# Edits to a nanobody against alanine-phosphoribitol ligase

The target is alanine-phosphoribitol ligase from Bacillaceae, or possibly one domain of it.

Target sequence: MNKEEFIEVAKEIVESDKLELESSFKELGMDSTHVIELLIEYEVEYNIDILDDNLNLDDIKTLGDAYDYISKLVSTK

Starting nanobody, numbered sequentially along the chain: QVQLVESGGGLVQAGGSLRLSCAASGFTGPIIVMAWYRQAPGKEREWVAAIFIRRGTIKYADSVKGRFTISRDNAKNTVYLQMNSLKPEDTAVYYCYVAADQVYWGQGTQVTVSA

Predicted structure:
Amino acid sequence: MNKEEFIEVAKEIVESDKLELESSFKELGMDSTHVIELLIEYEVEYNIDILDDNLNLDDIKTLGDAYDYISKLVSTK
Amino acid sequence: QVQLVESGGGLVQAGGSLRLSCAASGFTGPIIVMAWYRQAPGKEREWVAAIFIRRGTIKYADSVKGRFTISRDNAKNTVYLQMNSLKPEDTAVYYCYVAADQVYWGQGTQVTVSA
């Protein structure tokens, strides 16, 4: 999955010009609800099931964590 | 107790219309997304349309753009799918999907579009 395309989608959703994979959701002011909303945008964009029983939101703290998790799901689809 | 109750499916001729409803109840926290998915026989379940509640953003799968309209009634926690210009390839079981603290699925409602 292309990292640059991933970040561009995130910029539209988070409404921030300064997103990197190292960007922390907590430092961006995102609560768990906002993080879930972001993840579902990718679920829709890539037509994958992101929010399943195996997802632990405590493991998704940066945009890079989300990228790694979603890339794994896309590659196994 | 979270419940999703779907209605509105049925048999319709190509070019016709149907309106699906999904009444959501029993949520203790905010609803984040309300959506519709569908699954045709022998195919994987696919996303159709979604409303992202916080931002009010609406998105559609390319295959239904211009033909389907998703909407909701905040007072009733009900999501609708207006399906116009139906085609035989729209035949599927349509599932209501609600994301909140976790993901909830409806039981499914059959939509059959005859040629």

All structures here are predicted, and all outcomes are calculated from their interfaces rather than measured.

## Round 1: R54→K and A99→F

The binder's R54, in CDR2, lies against target H34 and forms a salt bridge with E37, while A99 in CDR3 grazes target I40. The pair of edits scores below the starting design. No reliable binding pose emerges, and neither edit can be blamed alone.

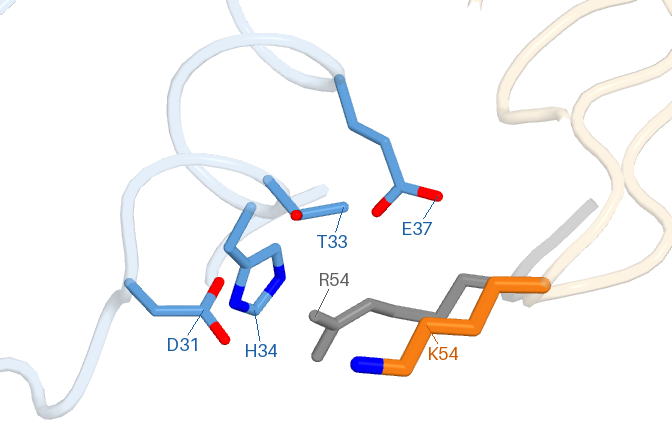
R54→K is shown with the old side chain gray, the new one orange, and target D31, T33, H34 and E37 blue. Each close-up shows one of several predicted models, with close polar atoms joined by dashes; the text goes by what most predictions agree on, which may be fewer bonds.

## Round 2: R55→I

R55 in CDR2 touches target I13 and pairs its charge with E41. Isoleucine is disfavored by the calculation. The binder's placement becomes uncertain, perhaps because nothing in this version of the loop compensates for the lost salt bridge.

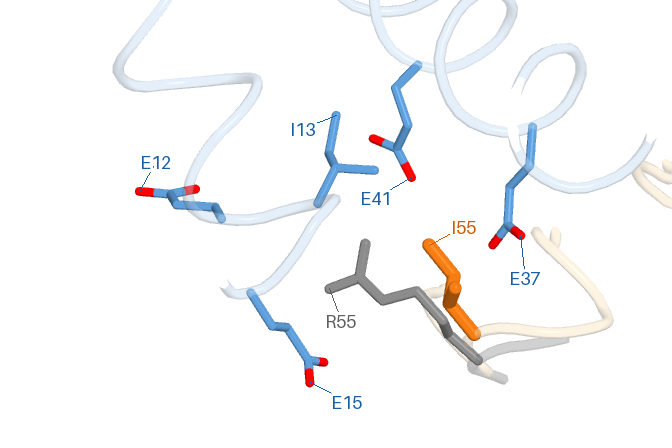
R55→I is laid onto the earlier pose, beside target I13, E37 and E41.

## Round 3: F52→M and A100→D

F52 in CDR2 rests on target I40, E41 and V44, and A100 in CDR3 skims target I36. The result is a predicted loss, with no dependable pose. Removing the ring could be responsible, as could bringing a negative charge toward an acidic surface.

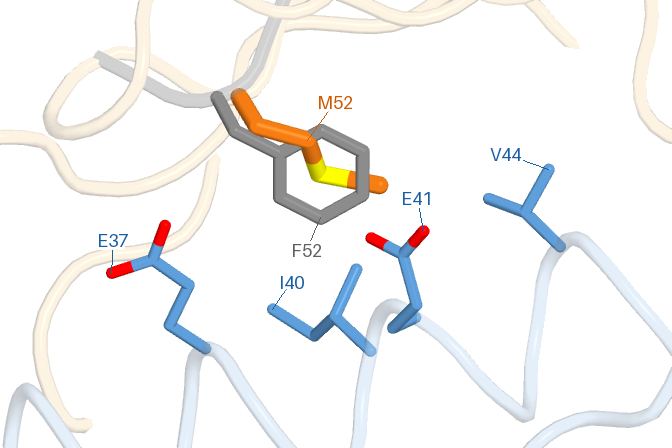
F52→M is shown with target E37, I40, E41 and V44.

## Round 4: I32→F

I32 in CDR1 sits against T33, I36 and E37 on a target helix. Phenylalanine is inferior by the score. The complex is not confidently modelled, and the ring may be too bulky for this spot.

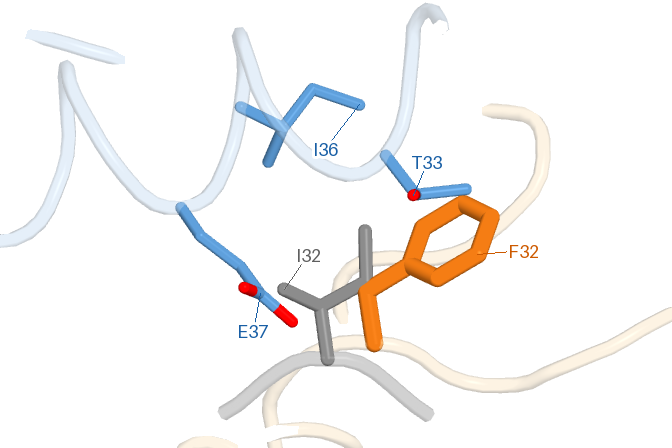
I32→F appears beside target T33, I36 and E37.

## Round 5: V33→Y

V33, also in CDR1, makes a nonpolar contact with target I40. Tyrosine scores below it and leaves the pose unresolved. A large ring with a polar tip plausibly fits poorly where a compact valine sat.

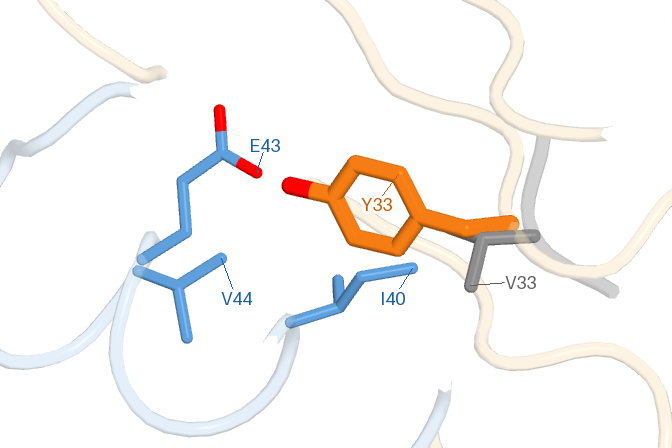
V33→Y is drawn with target I40, E43 and V44.

## Round 6: I32→L and V103→I

The binder's I32 meets target T33, I36 and E37, and V103 in CDR3 meets target L51. The score is essentially unchanged, so the starting design remains the current lead.

L32 keeps only T33, while I103 still reaches L51. Binder R54 gains a hydrogen bond to target T33, but framework W47 loses its backbone bond to target N47, and R55 leaves target I13. These changes may offset one another.

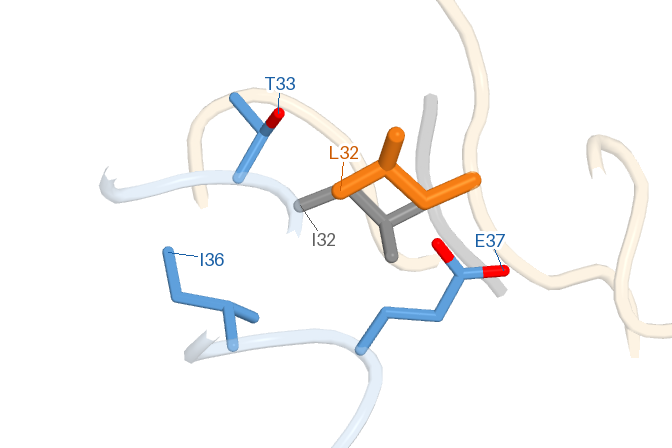
I32→L is shown with target T33, I36 and E37.

## Round 7: R55→H

Histidine replaces the CDR2 arginine that reaches target I13 and E41. The calculation disfavors the edit and settles on no clear pose. Shorter and mostly uncharged, histidine probably gives up the salt bridge without offering anything in return.

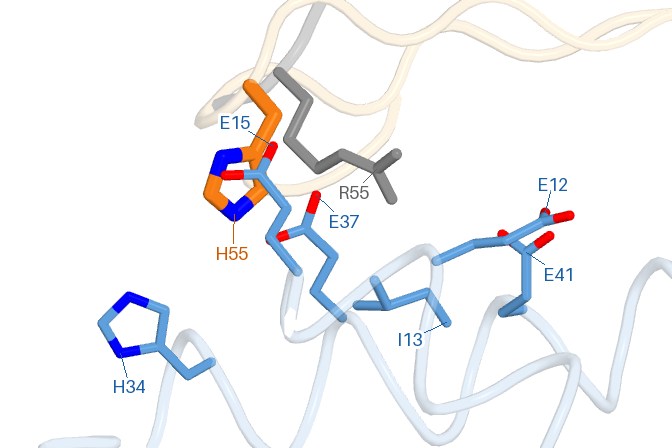
R55→H appears among target residues including I13, E37 and E41.

## Round 8: T57→L and A100→T

T57 in CDR2 has no consistent target partner, and A100 only brushes target I36. Together the edits bring a predicted gain, and both enter the current lead.

L57 lightly touches target E41, and T100 grazes T33 and I36. Binder R54 now lies against target T33 and hydrogen-bonds to it, including to its backbone. The benefit may come indirectly from a better-seated CDR2, but it cannot be assigned to either edit.

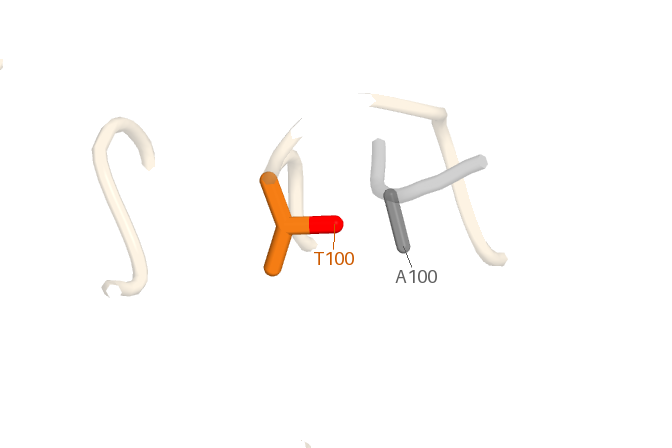
A100→T is shown with no target residue near enough to draw.

## Round 9: I32→V

Valine trims one carbon from the CDR1 side chain that meets target T33, I36 and E37. The variant scores level with the current lead and is not kept. V32 only skims T33 and E37, suggesting that isoleucine's extra reach contributes little.

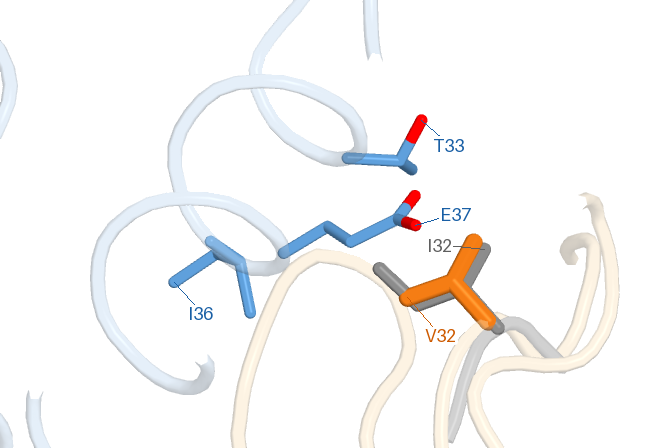
I32→V is drawn beside target T33, I36 and E37.

## Round 10: V103→A

The binder's V103 leans on L51 in a target loop. Alanine is inferior by the score. It still touches L51, but binder R54 loses its contact and hydrogen bonds with target T33. The smaller side chain may let the binder shift, although the contacts do not show how.

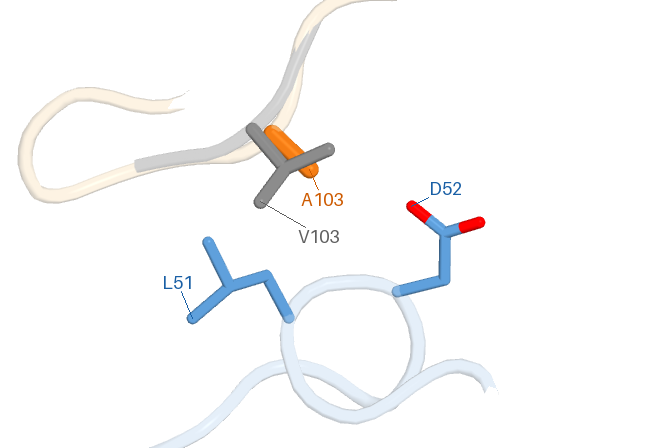
V103→A is shown near target L51 and D52, with the old binder laid onto the new pose.

## Round 11: Y97→W

Y97 in CDR3 covers target I40 and hydrogen-bonds to E43. Tryptophan produces a large predicted loss, with no trustworthy pose. It lacks tyrosine's hydroxyl, and its wider ring system is probably hard to accommodate.

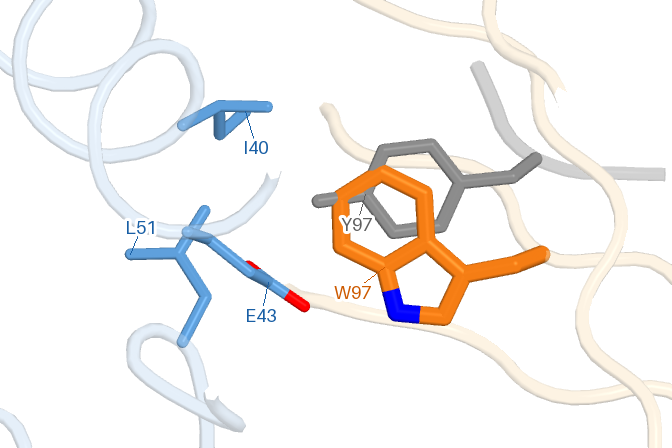
Y97→W appears with target I40, E43 and L51.

## Round 12: R55→V

In the current lead, R55 lies along target E12 and I13 and forms salt bridges with E12, E37 and E41. Valine is favored by the calculation and is carried forward.

V55 keeps only the I13 contact. Binder L57 now meets target E12, framework K59 forms a salt bridge with that glutamate, and R54 touches target H34. R54 also loses part of its hold on target T33, and Y97 loses its bond to E43.

Neighboring residues seem to compensate for the arginine. The contrast with isoleucine in round 2 could reflect valine's smaller size or the presence of L57 and T100.

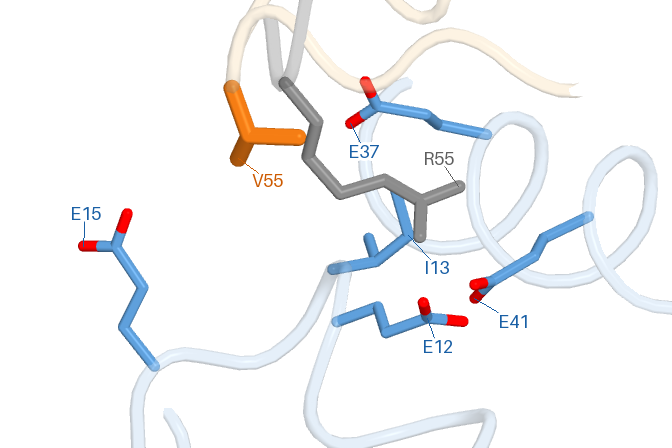
R55→V is shown with target E12, I13, E37 and E41.

## Round 13: Y97→M

The binder's Y97 now contacts only target I40. With methionine, the design scores below the current lead. M97 still touches I40, and binder V33 gains target E37, so the contacts do not explain the loss. A rigid ring may fill the space better than a flexible chain.

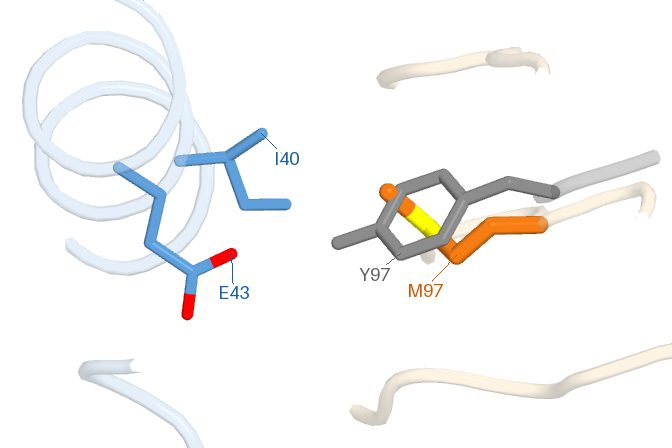
Y97→M is drawn with target I40 and E43.

## Round 14: I32→V

I32 still meets target T33, I36 and E37, now in a binder carrying V55. Valine is superior by the score and joins the current lead.

V32 keeps T33 and E37 but releases I36. Binder V33 and F52 both gain contact with target E37, and I53 adds a backbone hydrogen bond to it. The smaller residue may let both loops settle closer to the helix. The same edit was neutral in round 9, so its benefit appears to depend on R55→V.

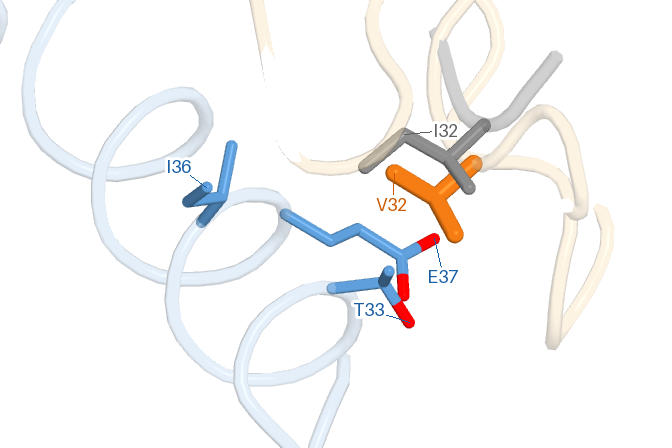
I32→V appears with target T33, I36 and E37.

## Round 15: F52→R

The binder's F52 now spans target I13, E37, I40, E41 and V44. Arginine scores far below it, and no reliable pose is found. Despite the nearby glutamates, a charged chain seems a poor substitute for a ring on this partly nonpolar patch.

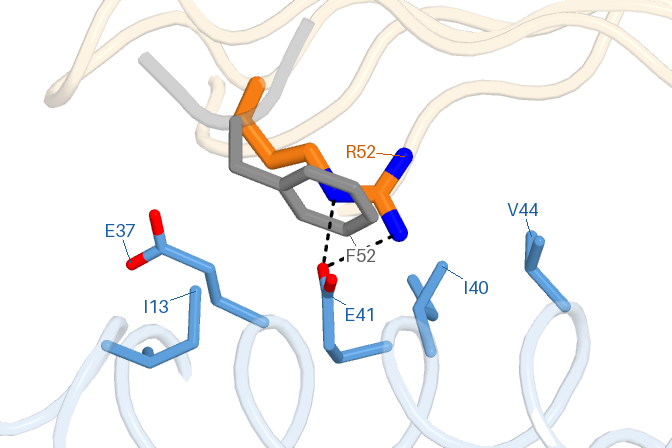
F52→R is shown with target I13, E37, I40, E41 and V44.

## Round 16: P30→H and Y97→W

P30 in CDR1 grazes target T33, and Y97 rests on target I40. The calculation strongly disfavors the pair.

H30 finds no lasting partner, while W97 keeps I40. Target E37 loses its contacts with binder V32 and V33 and its bond to the I53 backbone. Round 11 suggests that tryptophan could account for the loss, though removing proline may also loosen CDR1.

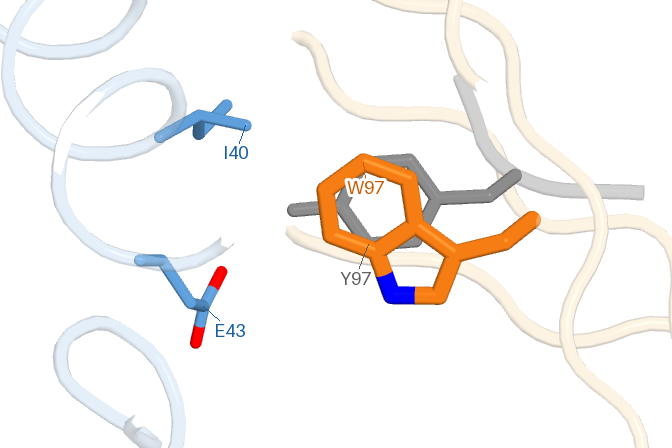
Y97→W is drawn beside target I40 and E43.

## Round 17: F52→L

Leucine replaces the CDR2 ring that covers target I13, E37, I40, E41 and V44. A large predicted loss follows, and the pose becomes uncertain. Hydrophobicity alone appears insufficient without phenylalanine's broad, flat face.

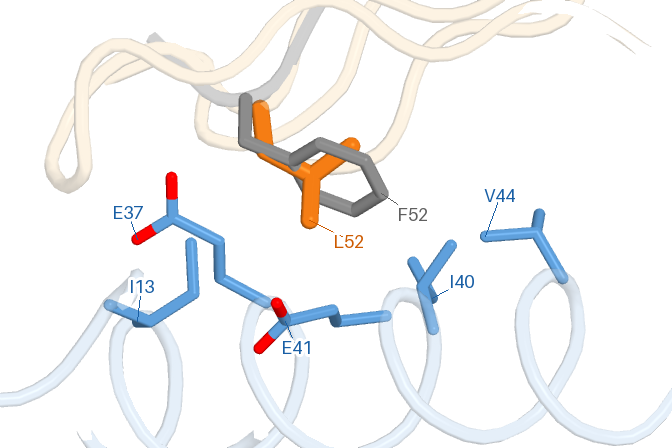
F52→L is laid onto the earlier pose, with target I13, E37, I40, E41 and V44.

## Round 18: R54→Q

The binder's R54 forms salt bridges with target D31 and E37, hydrogen-bonds to T33, touches H34 and makes a backbone bond to E37. Glutamine is inferior by the score. Q54 touches and hydrogen-bonds to E37 alone, probably because it lacks the charge and length to engage the rest.

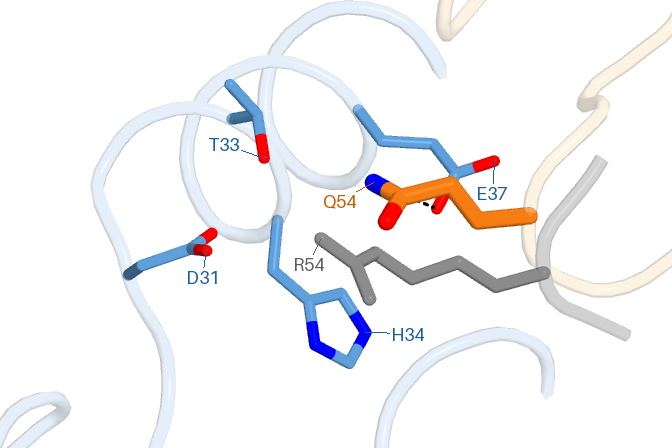
R54→Q appears with target D31, T33, H34 and E37.

## The final design

The best design is the lead from round 14, which carries I32→V, R55→V, T57→L and A100→T. It scores far above the starting nanobody, and its interface is confidently predicted.

Final sequence: QVQLVESGGGLVQAGGSLRLSCAASGFTGPIVVMAWYRQAPGKEREWVAAIFIRVGLIKYADSVKGRFTISRDNAKNTVYLQMNSLKPEDTAVYYCYVATDQVYWGQGTQVTVSA

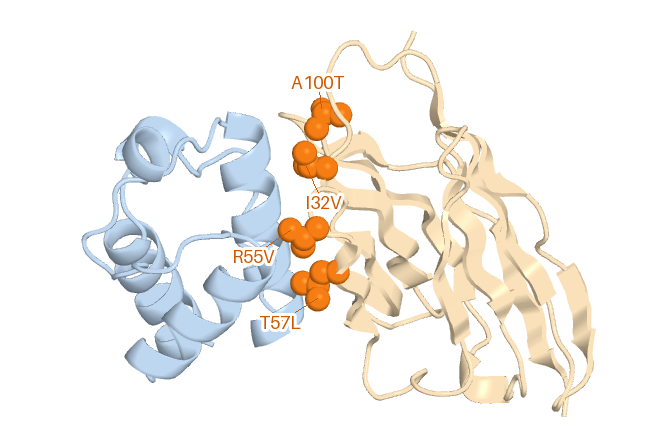
The final complex shows the target in pale blue, the binder in pale orange, and the side chains changed from the start as orange spheres.

## What this target wants from a binder

The predictions favor a nonpolar center over target I13, I40 and V44, flanked by positive charge. Phenylalanine at binder position 52 and tyrosine at 97 cover that center. R54 engages target D31, T33 and E37, while K59, which was never edited, pairs with target E12, E41 and E45.

Around these, compact aliphatic side chains are favored. Valines at binder positions 32 and 33 sit against target E37, which also bonds to the backbone of binder I53. V55 and L57 meet target I13. These preferences depend on context: V32 helps only once V55 is present, and V55 was tested only alongside L57 and T100.

The predictions argue against large rings at binder positions 32 and 33, leucine or arginine at 52, glutamine at 54, tryptophan or methionine at 97, and alanine at 103. Although the target is acidic, positive charge is favored only in particular places, and at position 55 a valine scores above an arginine with its salt bridges.